# Recognition of a Bradyrhizobium pilus assembly protein by a minibinder

The binder covers a surface built mainly from β-strands and their connecting loops, where exposed backbone groups lie beside patches of aliphatic side chains. This surface belongs to a pilus assembly protein N-terminal domain-containing protein from Bradyrhizobium.

Target sequence: MSGSTSSIELDRSFENILVGNADLIDVHRLGDRLVVVEALAAGSSNLIFVDRRSIAIANIRIIVSNSNAM

Starting sequence of the 92-residue binder: SYNIGFIVISKGPGAKISHEQKIELFTNVISSIKRRKKEKKLSKEDKKEAKKMIKEGEKALKKVKKDPNVPDQEAIRKLLKLWEVIDMMKAV

Here is the predicted structure of the unmutated complex.
């Protein structure tokens, strides 16, 4: 499966997302536990999911690489 | 097109944010506010708010650079306030 998007589903609800580098990825919230990550450029960035108390519940490193399909 | 990989750094309540990640987060959001302030036609009130929040962001960044022990929750709350400015600018 290749493409410029991928989904992340958490095992608990999050309130907000902190994006380490919004030039690399765009994040679309689809639900209380679900986001879609769209790749914009090669590189790496963290996504930090936080609950309603502003406590981090996940820290995920996103690595975007060129597929050489183009 | 791109391949997207994931590495879980930490998970569960109290997931850690490193000192370097805090610096990166503040640096990037402040830069984004500054860039958008230049690019967008904003009302007087919105320009004033953006300018205020840039100053608050830079103050927070200085504190984080000097102190690797700034609590994650404190940093998160300040970062969320800065991202609200970007959301306001998207509505223009």
């Amino acid at each position: 499966m290749s493409g410029s998007t991928s989904s992340i589903e958490l095992d608990r609800s999050f309130e907000n997302i902190l994006v380490g580098n919004a030039d690399l990825i765009d994040v679309h919230r689809l639900g209380d536990r679900l986001v879609v990550v769209e790749a914009l450029a090669a590189g790496s960035s963290n996504l930090i999911f936080v609950d309603r108390r502003s406590i981090a519940i996940a820290n995920i490193r996103i690595i975007v690489s060129n597929s050489n399909a183009m | 097109s791109y391949n997207i990989g994931f590495i879980v750094i930490s998970k569960g309540p109290g997931a850690k944010i490193s000192h370097e990640q805090k610096i990166e987060l503040f640096t990037n959001v402040i830069s984004s506010i500054k860039r958008r302030k230049k690019e967008k036609k904003l009302s007087k009130e919105d320009k004033k708010e953006a300018k205020k929040m840039i100053k608050e962001g830079e103050k927070a960044l200085k504190k984080v650079k000097k102190d690797p022990n700034v609590p994650d929750q404190e940093a998160i709350r300040k970062l969320l306030k800065l991202w609200e400015v970007i959301d306001m600018m998207k509505a223009v």

The binder pairs its first strand with a target strand and rests its first and third helices on the neighboring surface. All structures and binding changes described here are computational predictions, not observations. Each trial makes one or two replacements in the template, meaning the best design so far.

## 1. Leu80 to Met

Leu80, in the binder's third helix, rests against target Asn16 and Leu18. With Met in its place, predicted binding is essentially unchanged, and the template stays. Met reaches the same two residues, suggesting that either nonpolar side chain covers this spot adequately.

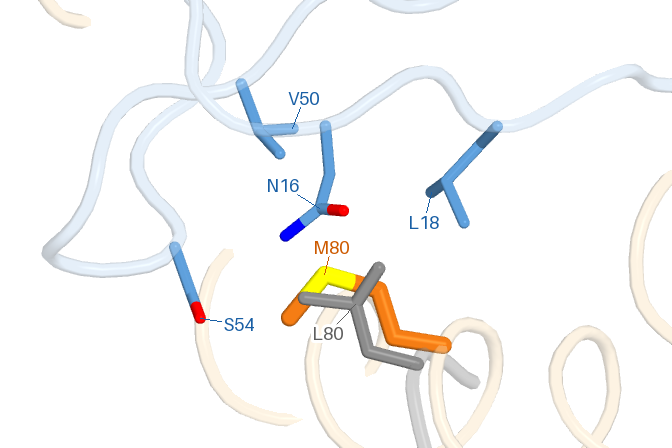
Leu80 to Met near target Asn16 and Leu18, with the old side chain gray, the new one orange and target residues blue. These views use one predicted model apiece and draw its polar contacts as dashes; the discussion ignores those that don't recur across predictions.

## 2. Arg77 to Lys

On the same helix, Arg77 lies against target Ser54. The calculation is indifferent to Lys, which is not adopted. Lys keeps both the contact and the positive charge, so the guanidinium group appears dispensable.

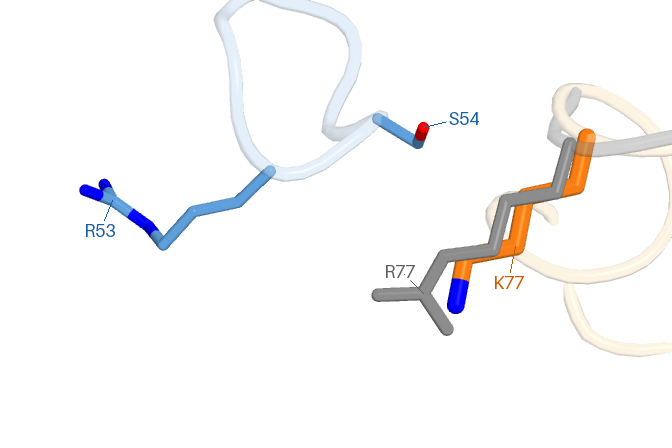
Arg77 to Lys beside target Arg53 and Ser54.

## 3. Tyr2 to Met

Binder Tyr2 covers target Ala39, Leu40, Ala41, Val64 and Asn66, and hydrogen-bonds to the Leu40 backbone. The modelled interaction is about as strong with Met, and Tyr remains. Met preserves the nonpolar contacts and bonds through its backbone to target Ser4, perhaps offsetting the loss of the Leu40 bond.

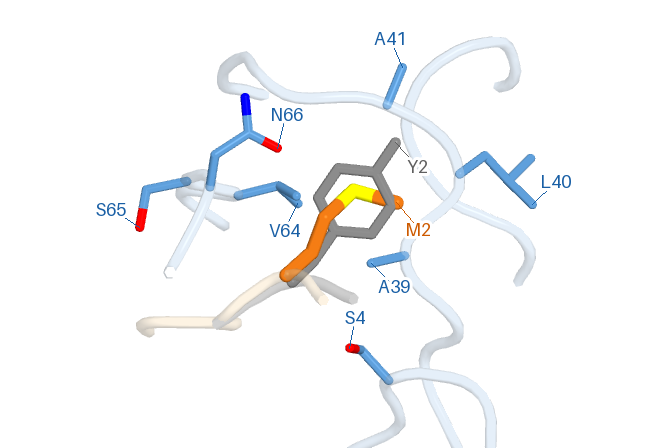
Tyr2 to Met among target Ser4, Ala39, Leu40, Ala41 and Val64.

## 4. Ile4 to Leu and Lys11 to Glu

In the binder's N-terminal loop, Ile4 touches target Thr5, Ser6 and Ala39, while Lys11 only grazes target Asp11, Ile57 and Ala58. The pair of replacements is predicted to boost binding, and both enter the template.

Leu4 settles on the target stretch from Ala39 to Ala42, and Glu11 has no steady partner. Binder Ser1 and Tyr2 give up hydrogen bonds to target Ser67 and Leu40. A better nonpolar fit for Leu is plausible, but its effect cannot be separated from the charge reversal.

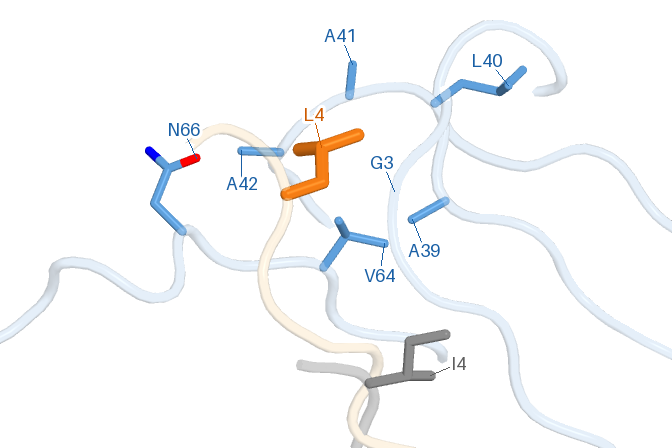
Ile4 to Leu near target Ala39 to Ala42, with the old binder superposed on the new pose.

## 5. Ser10 to Ala

Ser10, in the binder's strand, now pairs backbone to backbone with target Arg61, having started opposite Asn59. Ala makes no appreciable difference to predicted binding and is set aside. The pairing persists, as expected for a bond that does not involve the hydroxyl.

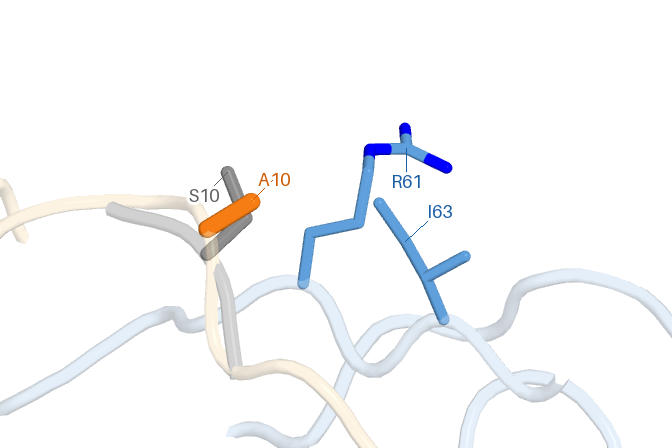
Ser10 to Ala beside target Arg61 and Ile63.

## 6. Asn3 to Lys and Phe6 to Arg

Binder Asn3 brushes target Ser65 to Ser67, and Phe6 pairs with the Ser65 backbone while leaning on Ser67. The modelled interface neither improves nor deteriorates, so the template stands. Lys3 takes over the Ser65 pairing, while Arg6 bonds to the target Ser7 backbone and lies on Ile8 and Ile60. This end of the binder seems able to exchange one set of contacts for another.

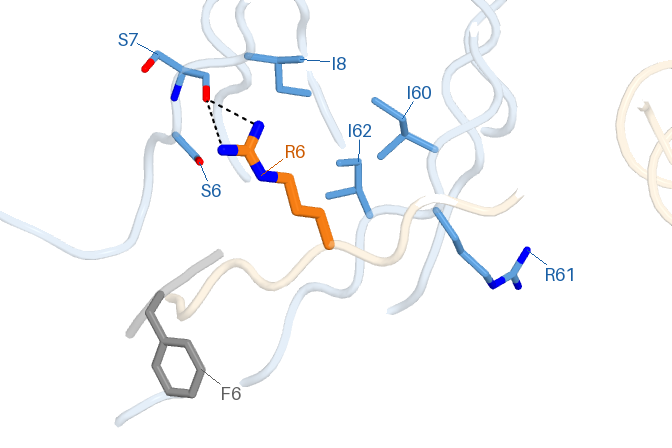
Phe6 to Arg near target Ser7, Ile8 and Ile60, with the old binder superposed on the new pose.

## 7. Leu4 to Met and Ser10 to Arg

Binder Leu4 covers target Ala39 to Ala42, and Ser10 pairs with target Arg61. Predicted binding holds level, and neither replacement is kept. Met4 retains Ala42 and adds a backbone bond to target Ser4, while Arg10 rests on target Ile60. Binder Ile7 and Ile9 gain backbone pairing with target Ile63 and Arg61, which may compensate for the lost contacts.

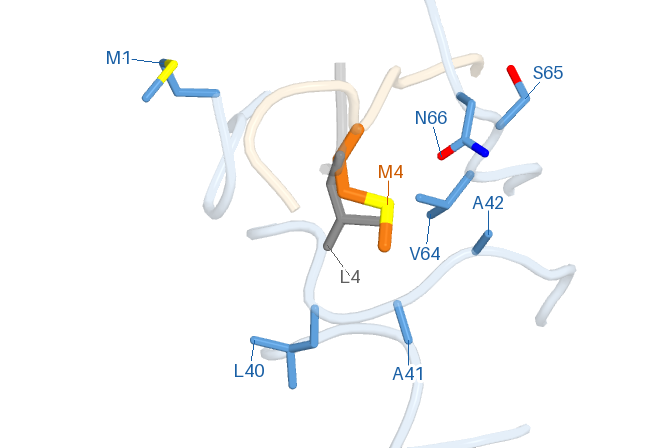
Leu4 to Met near target Leu40, Ala41 and Ala42.

## 8. Val29 to Asn

Val29, in the binder's first helix, has no lasting contact with the target. Asn is favored by the calculation and joins the template.

Its amide hydrogen-bonds to the backbone of target Val19 and Gly20, while neighboring binder Asn28 loses its bond to Gly20. The likely advantage is that Asn29 satisfies exposed backbone groups, which a valine side chain cannot do.

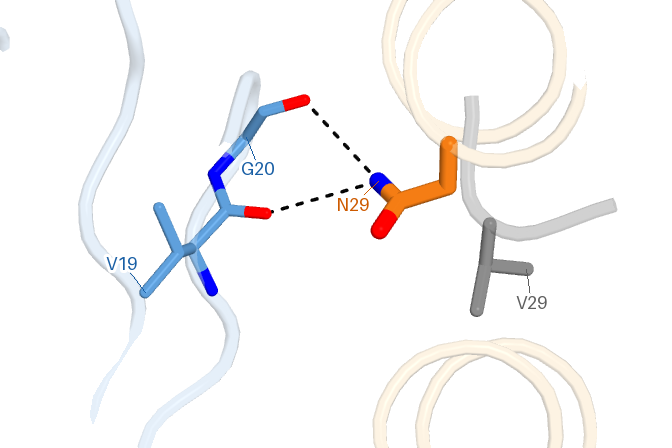
Val29 to Asn beside target Val19 and Gly20.

## 9. Lys16 to Arg and Ile76 to Val

Binder Lys16 bonds through its backbone to target Asn59, and Ile76 sits on a patch formed by target Leu18, Val50, Ser54 and Ala56. The calculation rates the variant about equal to the template, which is retained. Arg16 keeps the backbone bond. The smaller Val76 reaches only Val50 and Ser54, apparently enough in this combination.

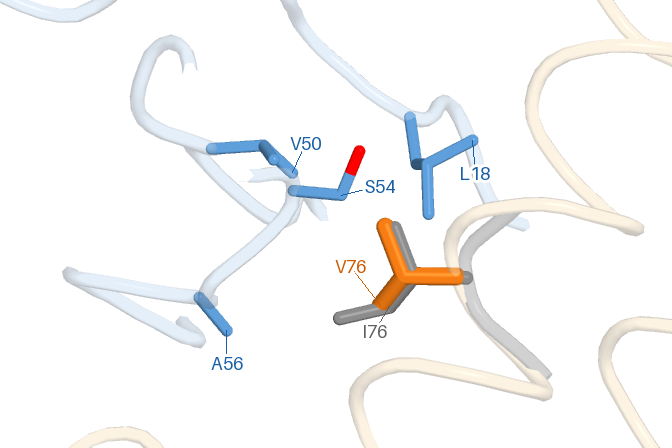
Ile76 to Val near target Leu18, Val50, Ser54 and Ala56.

## 10. Ile7 to Thr

In this template's model, binder Ile7 makes only glancing contact with target Ile62 and Ile63. Thr leaves predicted binding much as it was and is not carried forward. It pairs with the Ile63 backbone, and its β-branched shape probably suits the strand as Ile does.

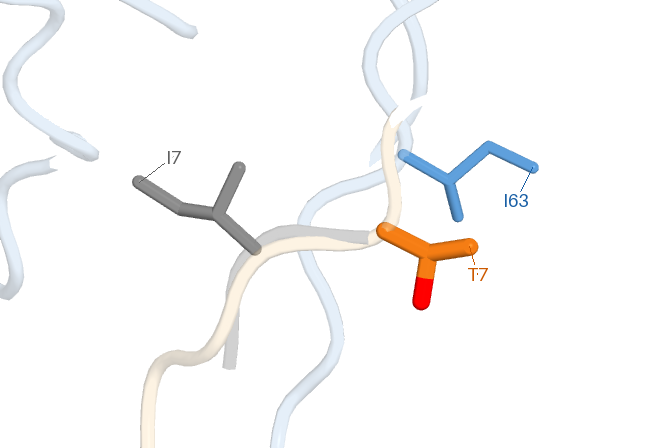
Ile7 to Thr beside target Ile63, with the old binder superposed on the new pose.

## 11. Ile17 to His

Binder Ile17, in the loop after the strand, lies against target Ile48. With His, the modelled interaction gets weaker, so Ile stays. The ring still meets Ile48, but binder Ala15 loses contact with target Ile57, and Lys16 loses its bond to Asn59. A flat, polar ring may fit this aliphatic site poorly and unsettle the loop.

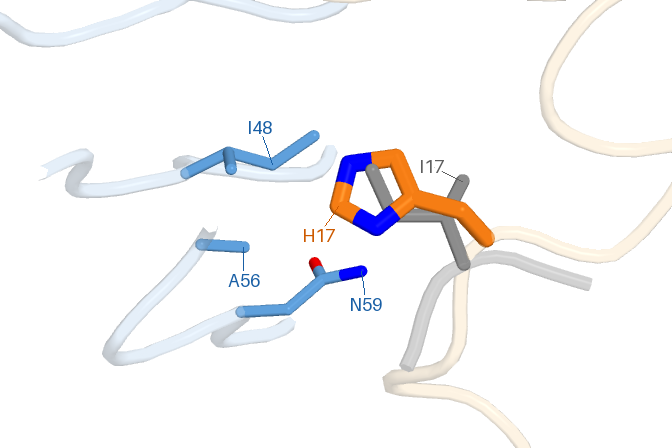
Ile17 to His near target Ile48, Ala56 and Asn59.

## 12. Ile17 to Val and Trp83 to Leu

Binder Ile17 touches target Ile48, and Trp83, in the third helix, covers target Val19 and Ala22. These replacements have little net effect on predicted binding, and the template is unchanged. Val17 maintains the Ile48 contact, while Leu83 meets target Leu18 and Val19. Both sites seem to accept a smaller aliphatic residue.

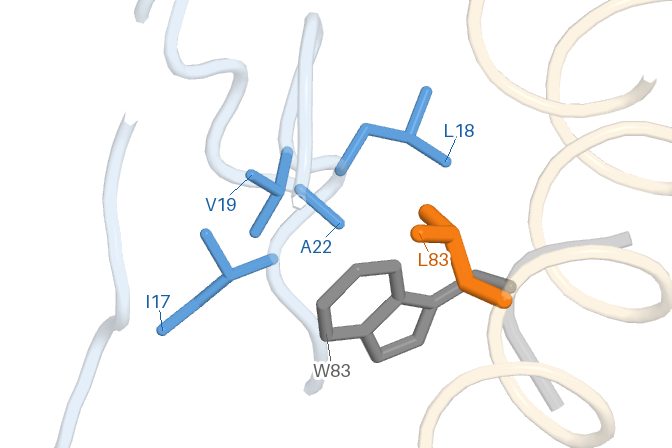
Trp83 to Leu near target Leu18, Val19 and Ala22.

## 13. Val8 to Pro and Asn29 to Val

Val8, in the binder's strand, skims target Arg61 and Ile62, while Asn29 bonds to the backbone of target Val19 and Gly20. The combination is predicted to diminish binding and is discarded.

The binder shifts, its Gly5 no longer pairs with target Ser65, and Val29 finds no steady partner. Pro8 only brushes target Asn59 and Ile60. Undoing the gain of trial 8 probably contributes, and proline, lacking a backbone NH, may also disturb strand pairing.

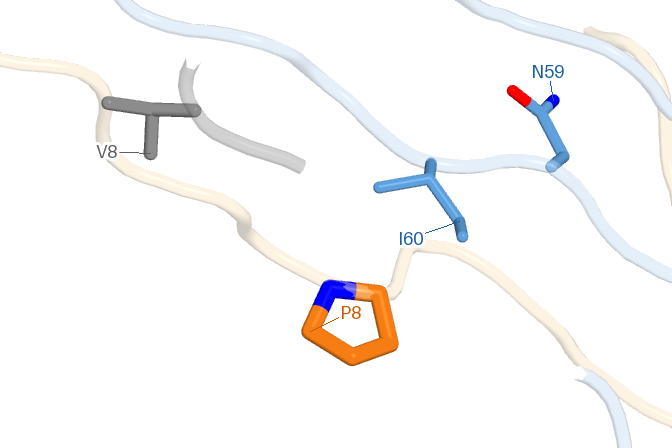
Val8 to Pro near target Asn59 and Ile60, with the old binder superposed on the new pose.

## 14. Ile17 to Lys

Here the binder's Ile17, which rests on target Ile48, receives a charged replacement. The modelled interface deteriorates sharply, and Ile is retained. Lys still touches Ile48, but the pose moves and binder Gly5 loses its pairing with target Ser65. Taken with His and Val, this suggests that the site needs nonpolar character and accommodates charge especially badly.

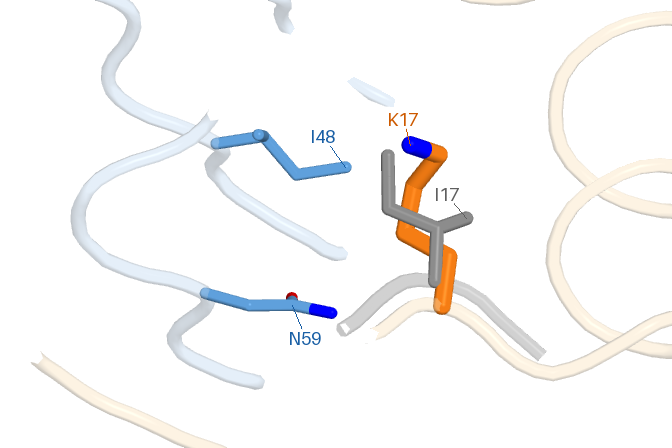
Ile17 to Lys near target Ile48 and Asn59.

## 15. Leu4 to Asn and Glu24 to Gln

Binder Leu4 lies on target Ala39, Leu40 and Ala41, and Glu24, in the first helix, forms a salt bridge with target Arg61. The calculation disfavors this variant, which is dropped. Asn4 leaves the nonpolar patch and merely grazes target Ser65 to Ser67, while neutral Gln24 loses the salt bridge. Either loss, or both, could be responsible.

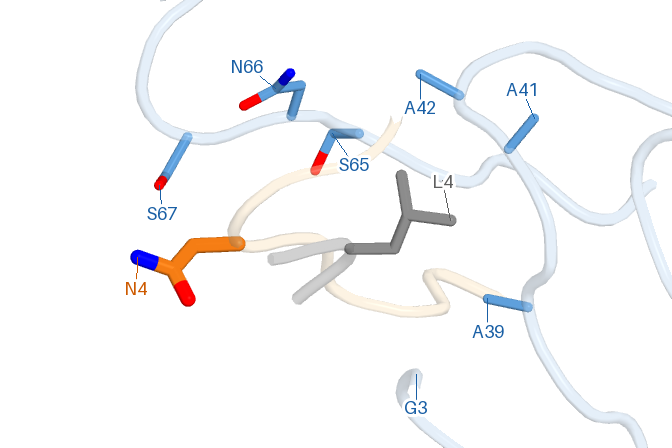
Leu4 to Asn near target Ala39, Ala41 and Ser65 to Ser67.

## 16. Arg77 to Gln

Binder Arg77, lying against target Ser54, gives way to an uncharged amide. Predicted binding scarcely moves, and Arg stays. Gln makes the same contact, so positive charge appears unnecessary here.

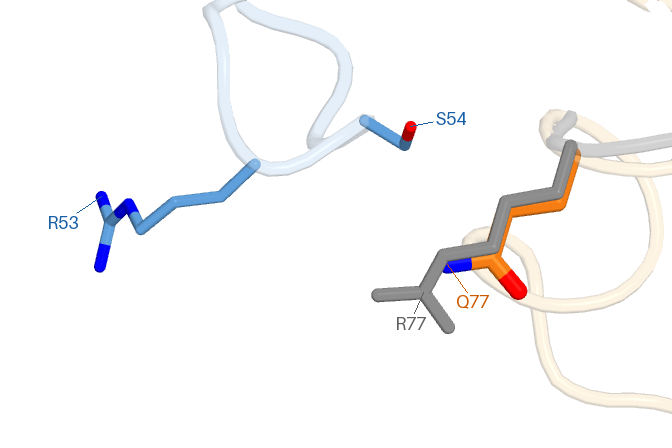
Arg77 to Gln beside target Arg53 and Ser54.

## 17. Ser10 to Ala and Trp83 to Gln

In the current model, binder Ser10 only skims target Ile60, and Trp83 covers target Val19 and Ala22. The modelled interaction gets stronger, and both replacements pass into the template.

Ala10 pairs with the target Arg61 backbone. Gln83 keeps contact with Val19 and adds hydrogen bonds to the backbone of target Ile17 and Val19. Because Ala10 alone was neutral in an earlier template, Gln83 is the likelier source of the gain, though it is not tested alone.

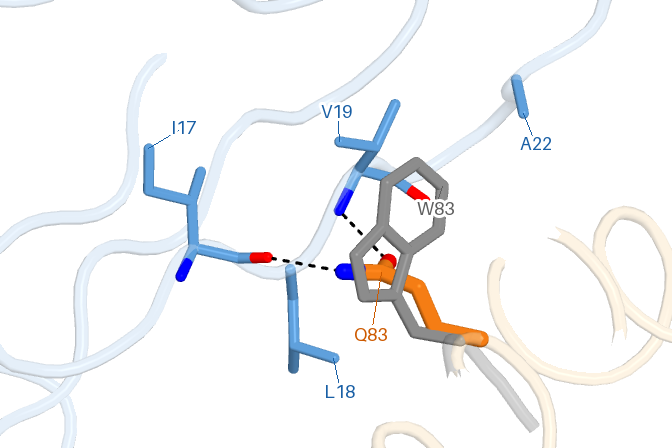
Trp83 to Gln near target Ile17, Leu18, Val19 and Ala22.

## 18. Ile76 to Lys

Binder Ile76 occupies the patch of target Leu18, Val50, Ser54 and Ala56. Lys is strongly disfavored by the calculation and is not adopted. The variant cannot be placed reliably on the target, so its contacts are unknown. Since Val was tolerated, the probable cost is forcing a charge onto a largely nonpolar patch.

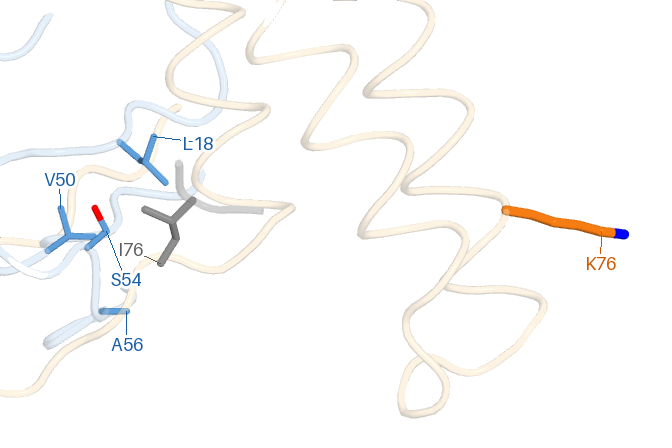
Ile76 to Lys near target Leu18, Val50, Ser54 and Ala56, with the variant superposed on the earlier design's pose.

## The resulting design

The best design emerges from trial 17 and carries Leu4, Ala10, Glu11, Asn29 and Gln83. Its interface is modelled with confidence, and its predicted binding is far better than that of the starting design.

Final sequence: SYNLGFIVIAEGPGAKISHEQKIELFTNNISSIKRRKKEKKLSKEDKKEAKKMIKEGEKALKKVKKDPNVPDQEAIRKLLKLQEVIDMMKAV

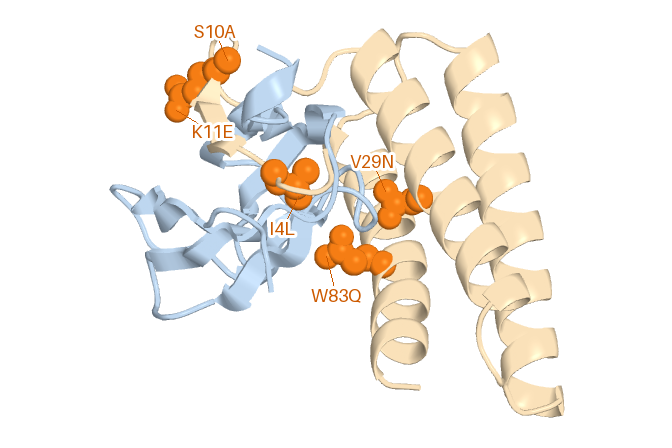
The final complex, with the target pale blue, the binder pale orange and side chains that differ from the start as orange spheres.

## What this target wants from a binder

The predictions favor a strand that pairs with the backbone of target Arg61, Ile63 and Ser65, here through binder positions 5, 6, 8 and 10. Several side-chain replacements along it are tolerated, but proline is suspect.

They also favor aliphatic residues at binder position 17, against target Ile48, and at position 76, against Leu18, Val50 and Ala56. Lys is best avoided at both, as is His at 17. Leu at position 4 suits the target's Ala39 to Ala41 patch, though the evidence comes from paired replacements.

Where the target exposes backbone, from Ile17 to Gly20, the predictions favor amides: Asn at binder position 29 and probably Gln at 83. The final model also has salt bridges from binder Glu24 to target Arg61, from Arg35 and Arg36 to target Asp23, and from Lys90 to target Asp26, although none is tested in isolation. Binder positions 2, 77 and 80 accept the alternatives tried, with no predicted gain.